The target was a peptidoglycan-recognition protein, with the sequence: MDKKMIKYSVLWLHFYCVVCSDLPTICPNIISKSGWNGLPATHQDYVKIPVENIIIHHTVSEECYSLEECATSLRNIQSFHMDELEFHDMGYNFLIGSDGNVYEGAGWHKIAAHTRGYNSRSLGIAFVGNFSSKVPSEKMLNALRKFLECGVKLGEIDQEYKLFGGRQVSATSSPGAKLFKEIKTWPHFTNSP

The starting design was a 63-residue minibinder: MLTPEQLKELAAIIKQLLIAKGKKNVRVEIMPDGELQAYFKDPDDETQKGYRVVDLLADFLNQ

Structure prediction before any mutation:
């Protein structure tokens, strides 16, 4: 390789490295069900991809601020859903902890049990906590933003997805008044889903 | 905070109360976040509607 070809190769390698290093890591790390020692589903049915509806809930439980705390909370929520409500799995597809992590509930592709009439055509995302009188931290909100951006990039979530709260389509307070007021300001928020 | 057993017992009581009030197709559910919801038809209405149990209890107490 002559000196001119080496120079251009270095320039292209530098450009490639800059583009590679500047590519956003748009996909947050998702703590798998095994990562919080969750139980497998007893039965699974699947949603059509890409998913068109993103429905926000809260769990009405204590917030959790570490992997250990959130793992315990999620196991408790899963036990309530599976053992007491007789769900096939955790009722939410994904959950967001106050540690800023996204946690796999029922996960991608699965019909879950979070919103009557919408389970087969939506993803339910729950903020771990009670957000009736307080807004989730910016760390939690950013986790959701990155998760949604990643889901669209991967083709899991429709580019024109509708974002709404559970209270818009059922007789529930979820996701709580303060969180609901927040998501009303977001892109894709749909007033009449 | 109500236990799961207490929630189930309360749901059964609310269902029986609504039936006694003449509501049709009564269903009381415990939601994933622990909230109770009731679904029923009024005698003169063919529409199944959903209600938060806390709102139904508030209306009952104000009658």
């Amino acid at each position: 390789m002559d000196k001119k070809m080496i120079k251009y190769s270095v320039l292209w390698l530098h450009f490639y490295c800059v583009v590679c290093s500047d590519l956003p890591t748009i996909c947050p790390n998702i703590i798998s069900k095994s990562g919080w020692n969750g139980l497998p589903a007893t039965h699974q049915d699947y949603v059509k991809i890409p998913v068109e509806n993103i429905i926000i809930h809260h769990t009405v439980s204590e917030e959790c601020y570490s992997l250990e705390e959130c793992a315990t909370s999620l196991r408790n929520i899963q036990s309530f859903h599976m053992d007491e409500l007789e769900f096939h799995d955790m009722g939410y597809n994904f959950l967001i902890g106050s540690d800023g992590n996204v946690y796999e509930g029922a996960g991608w592709h699965k019909i879950a049990a979070h919103t009557r009439g919408y389970n087969s055509r939506s993803l339910g995302i729950a903020f771990v906590g009670n957000f009736s009188s307080k807004v989730p931290s910016e760390k939690m909100l950013n986790a959701l933003r990155k998760f949604l951006e990643c889901g669209v990039k991967l083709g899991e979530i429709d580019q024109e997805y509708k974002l709404f709260g559970g209270r818009q389509v059922s007789a529930t307070s979820s996701p709580g008044a303060k969180l609901f007021k927040e998501i009303k300001t977001w892109p894709h928020f749909t007033n009449s889903p | 905070m109500l236990t799961p057993e207490q929630l189930k017992e309360l749901a059964a009581i609310i269902k029986q109360l609504l039936i006694a009030k003449g509501k049709k197709n009564v269903r009381v559910e415990i939601m994933p976040d622990g909230e109770l919801q009731a679904y029923f038809k009024d005698p003169d209405d063919e529409t199944q509607k959903g209600y938060r149990v806390v709102d139904l209890l508030a209306d009952f107490l104000n009658q």

At one side of the site, the binder's first helix met a target helix carrying Phe80 and Glu84. Binder Ile30 lay against target Leu85, and the loop formed by binder Pro32 and Asp33 reached target Thr59, Val60, His81, Phe87 and Tyr92. The binder's strands faced target Arg116 and the target loop from Ser170 to Ser174. All structures and outcomes described here were computed, and none was measured. Each trial applied one or more swaps to the best binder so far, called the parent.

Trial 1 combined Glu29 to Gly with Pro32 to Val, and predicted binding was much weaker. In the parent, Glu29 formed a salt bridge from the first strand to target Arg116, while Pro32 nestled among target His81, Phe87 and Tyr92 and hydrogen-bonded to that histidine through its backbone. Glycine has no charge and valine lacks proline's constraining ring, so either could have been responsible. The variant could not be placed reliably on the target.

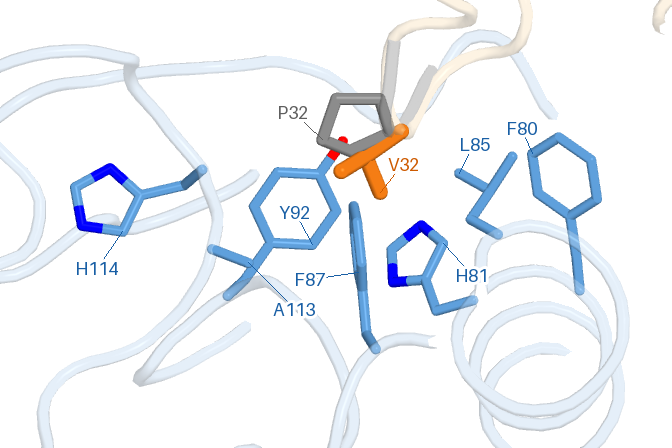
Pro32 to Val, overlaid on the parent's pose, with the old side chain gray, the new one orange and target residues including His81, Phe87 and Tyr92 blue. Here and below, any dashes link polar atoms that lie close in one sampled model; the text counts only contacts that most of the models share.

In trial 2, Lys8 to Glu gave a poorer predicted binder. This helical lysine had paired with target Glu84. Reversing its charge probably turned attraction into repulsion, although the new geometry was uncertain.

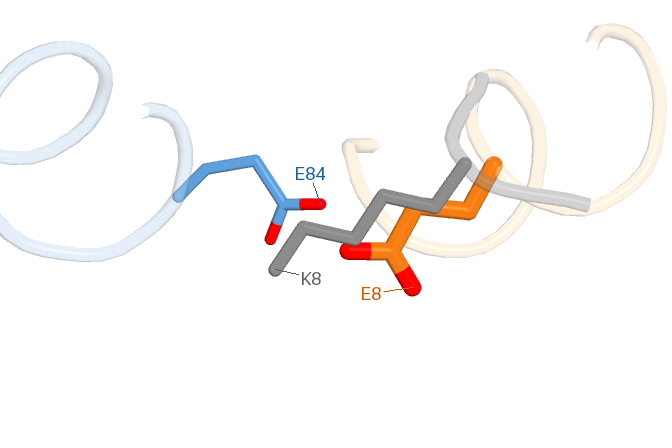
Lys8 to Glu beside target Glu84.

Trial 3 introduced Met1 to Phe, Pro32 to His and Gly50 to Ala, which reduced predicted binding. Binder Met1 and Gly50 had only grazed target Val60 and Ala171, respectively. No dependable pose emerged, but the closely packed proline seemed the likeliest loss to matter.

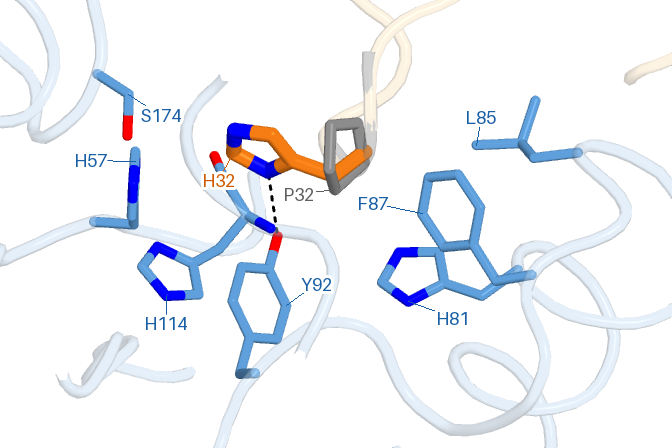
Pro32 to His near target His81, Phe87 and Tyr92.

Together, Glu29 to Pro and Glu35 to Arg were predicted to be severely damaging in trial 4. Binder Glu35, on the second strand, had hydrogen-bonded to target Thr172 and Ser173, including the serine's backbone. Arginine cannot accept hydrogen bonds as a carboxylate does, while proline suits strands poorly and forfeits the bridge to target Arg116. Both explanations were plausible, with no trustworthy structure to test them against.

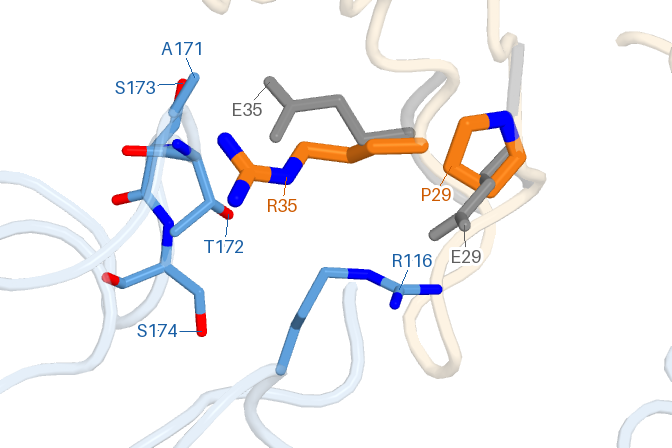
Glu29 to Pro and Glu35 to Arg, overlaid near target Arg116, Thr172 and Ser173.

Trial 5 made Pro32 to Trp alone and produced a far poorer predicted binder. Changing this one loop residue was enough to leave the binding mode unresolved. The large indole may not have fitted among the target's aromatic rings, or the loop may have needed proline to hold its shape.

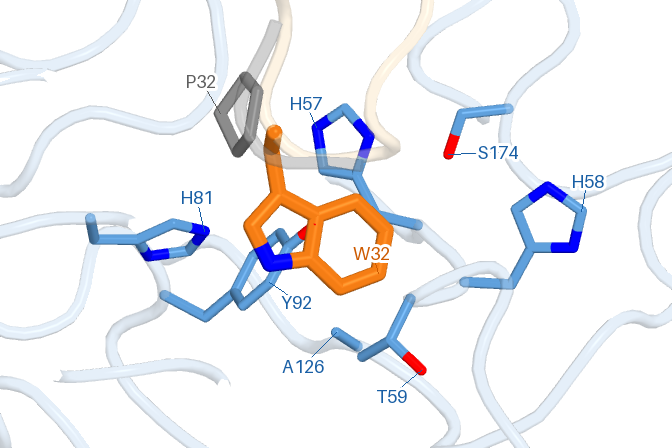
Pro32 to Trp, overlaid near target His58, His81 and Tyr92.

With Pro32 to Val and Glu35 to His, in trial 6, predicted binding was greatly reduced. The pair replaced both the ring lying against target Tyr92 and the carboxylate holding target Thr172 and Ser173. No convincing complex was modelled, and the two effects could not be separated.

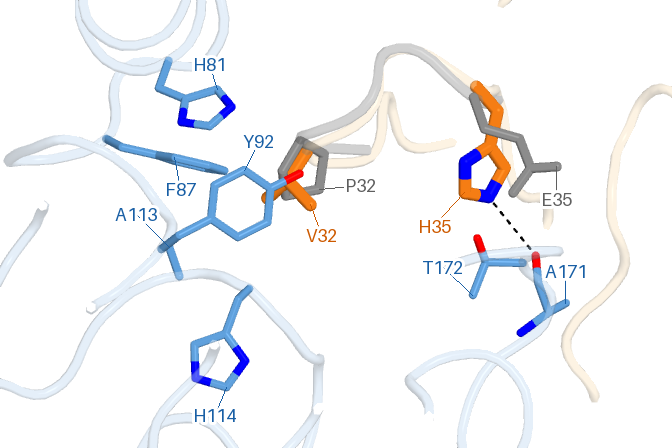
Pro32 to Val and Glu35 to His with target His81, Tyr92 and Thr172.

In trial 7, Met31 to Gln was predicted to be helpful, and the variant became the parent. Either side chain at this first-strand position merely brushed target Phe80 and Leu85. Elsewhere, binder Gln37, already bonded to the backbone of target Ala171, gained a hydrogen bond to target Ser170, so the benefit may have been indirect.

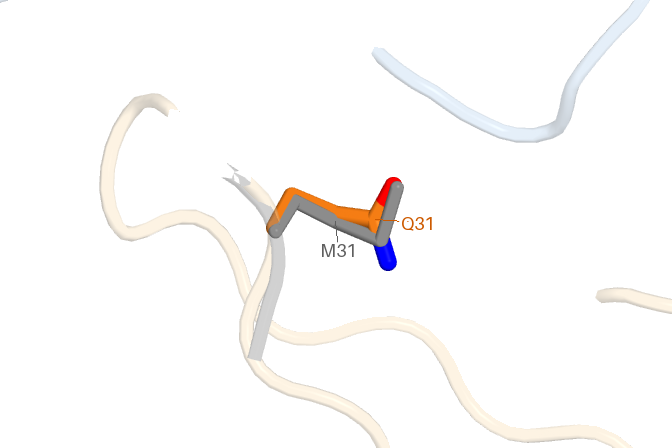
Met31 to Gln, with no target residue close enough to draw.

Trial 8 paired Asn25 to Glu with Tyr51 to Lys; predicted binding was essentially unchanged, and the parent was kept. Loop position 25 made no lasting contact, and position 51, on the third strand, only skimmed target Ala171 before and after. The bond between binder Gln37 and target Ser170 disappeared, suggesting that it was not decisive.

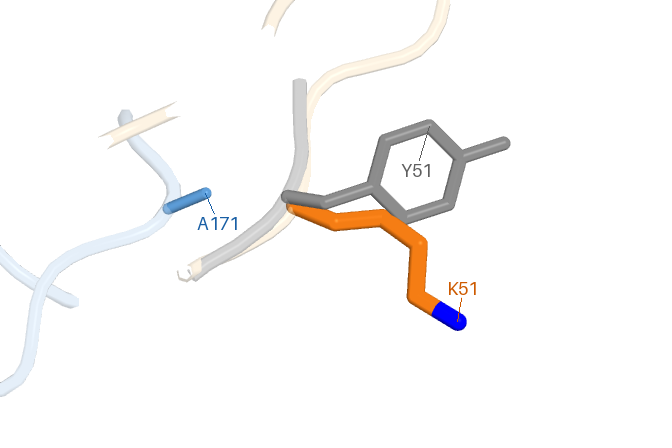
Tyr51 to Lys beside target Ala171.

Thr3 to Ser, Lys23 to Ile and Val54 to Glu weakened predicted binding in trial 9. None of these positions, two in loops and one in the second helix, steadily touched the target in either design. Binder Ile30 gained packing against target Phe80 while binder Glu35 lost packing against target Ser173, but these shifts did not clearly explain the result.

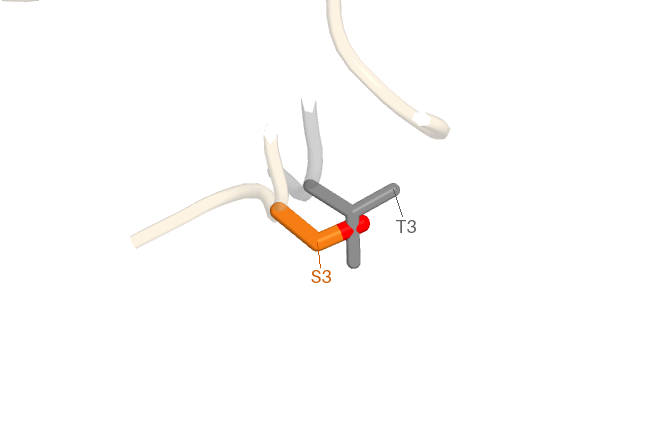
Thr3 to Ser, with no target residue in drawing range.

Trial 10 brought together Pro32 to Lys, Glu35 to Ser and Gly50 to Phe, giving a much poorer predicted binder. Its placement was uncertain. Lysine would have brought charge into the target's aromatic cluster, serine was probably too short to reproduce glutamate's hydrogen bonds, and phenylalanine added bulk near target Ala171.

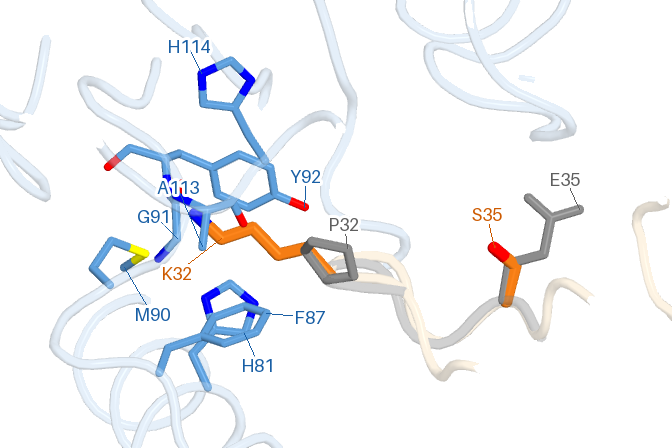
Pro32 to Lys and Glu35 to Ser, overlaid near target His81, Phe87 and Tyr92.

Leu7 to Ala, in trial 11, was predicted to be harmful. Leucine had reached from the first helix to target Phe80, whereas alanine made no steady contact, so lost hydrophobic packing was the probable cause. Binder Pro32 gained contact with target His114, but binder Glu35 lost its packing against target Ser173, and binder Gln37 its bond to target Ser170.

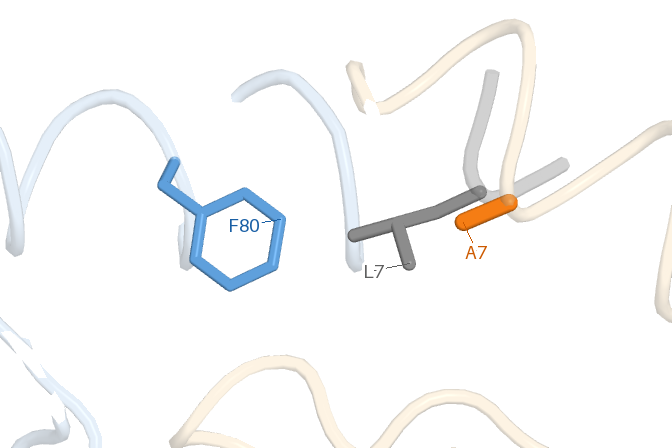
Leu7 to Ala beside target Phe80.

Trial 12 comprised Asp33 to Thr, Glu35 to Thr and Arg52 to Tyr, and predicted binding was far weaker. Binder Asp33 had rested on target Thr59 and Val60, while binder Arg52 lay along target Ala171 and Thr172 and hydrogen-bonded to target Ser173. Replacing that arginine along with the glutamate probably undermined the hold on this loop, though no reliable pose was available.

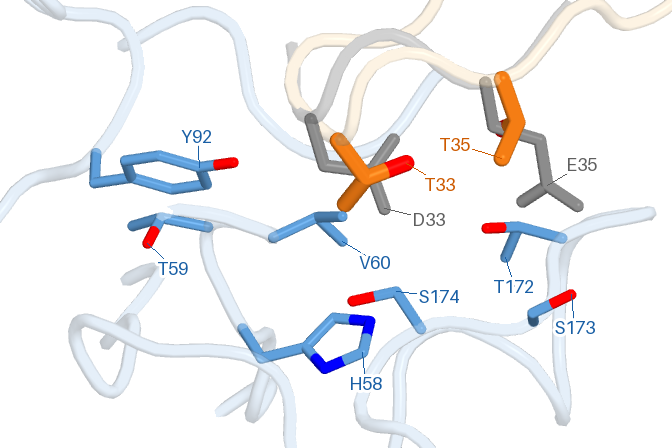
Asp33 to Thr and Glu35 to Thr, overlaid near target Thr59, Val60 and Ser173.

In trial 13, Lys21 to Arg was predicted to be harmless, but brought no gain and was not retained. The swap preserved the charge at a first-helix position where neither residue engaged the target.

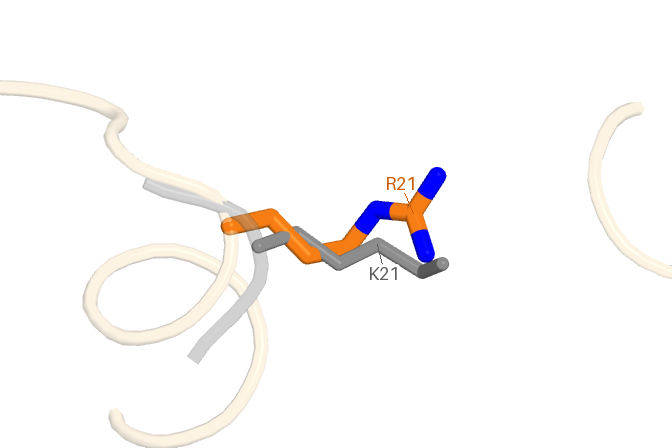
Lys21 to Arg, with no target residue near enough to show.

Trial 14 joined Tyr39 to Arg with Tyr51 to Lys, yielding a better predicted binder and a new parent. On the second strand, Arg39 lay against target Arg116 as tyrosine had, while binder Lys51 stayed at the fringe of target Ala171. Since Lys51 had appeared in the neutral trial 8, Arg39 was the likelier contributor, though it was never tested alone. Arginines can stack despite their like charges, but the contacts did not establish why the prediction improved.

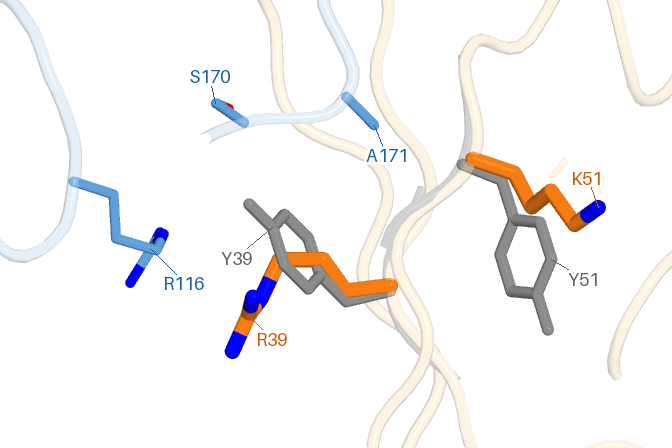
Tyr39 to Arg and Tyr51 to Lys with target Arg116, Ser170 and Ala171.

Glu29 to Asp, Glu35 to Arg and Arg52 to Ala sharply reduced predicted binding in trial 15. Aspartate kept the charge facing target Arg116 but shortened its reach, and the other swaps replaced the hydrogen-bonding partners of target Ser173. Any of these might explain why no well-defined complex was predicted.

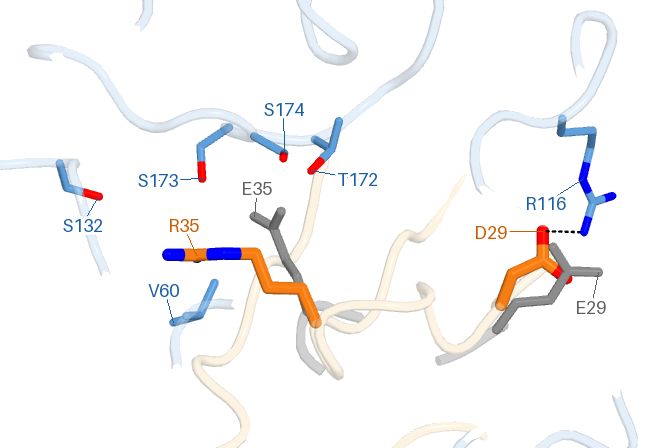
Glu29 to Asp and Glu35 to Arg with target Arg116, Thr172 and Ser173.

In trial 16, Gln31 to Met, Gly50 to Ala and Ala58 to Glu improved predicted binding, and all were kept. Binder position 31 remained in glancing contact with target Phe80, Leu85 and Ser170, as did position 50 with target Ala171, while position 58 on the second helix had no steady partner. The contacts left the gain unexplained, although the return of methionine showed that Gln31 was dispensable in this setting.

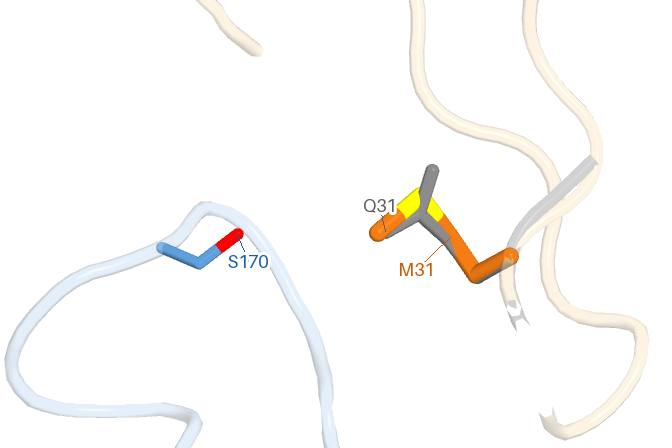
Gln31 to Met near target Ser170.

That variant was the best overall and a far better predicted binder than the starting design, from which it differed by Tyr39 to Arg, Gly50 to Ala, Tyr51 to Lys and Ala58 to Glu. Its sequence was: MLTPEQLKELAAIIKQLLIAKGKKNVRVEIMPDGELQARFKDPDDETQKAKRVVDLLEDFLNQ

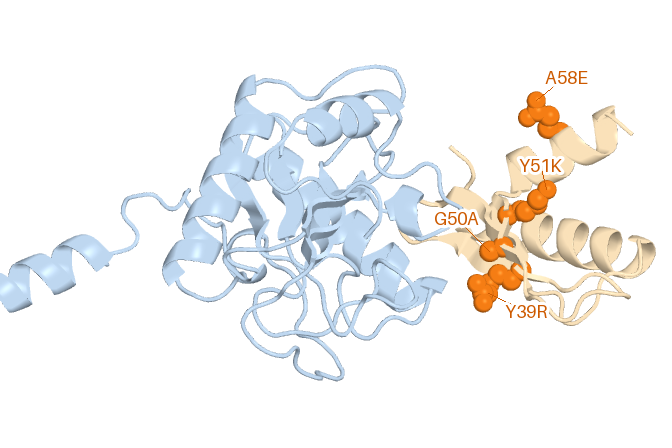
The final complex, with the target pale blue, the binder pale orange and side chains that differ from the start as orange spheres.

The predictions favored keeping the core of the interface intact: a compact, rigid Pro32 against the target's aromatic cluster, and an acidic Glu35, supported by binder Gln37 and Arg52, hydrogen-bonding to the target's Ser170 to Ser173 stretch. On the first helix, they favored a positive residue at position 8 opposite target Glu84, and leucine over alanine at position 7, although its packing against target Phe80 was not evident in the final model. Binder Glu29 kept its salt bridge to target Arg116, but was never changed alone. Gains came from swaps around this core, including the pair that introduced Arg39. The predictions argued against reversing the charge at position 8 and, most consistently, against replacing Pro32 or Glu35: every variant that did so was a poorer predicted binder, though of these two only the proline was tested in isolation.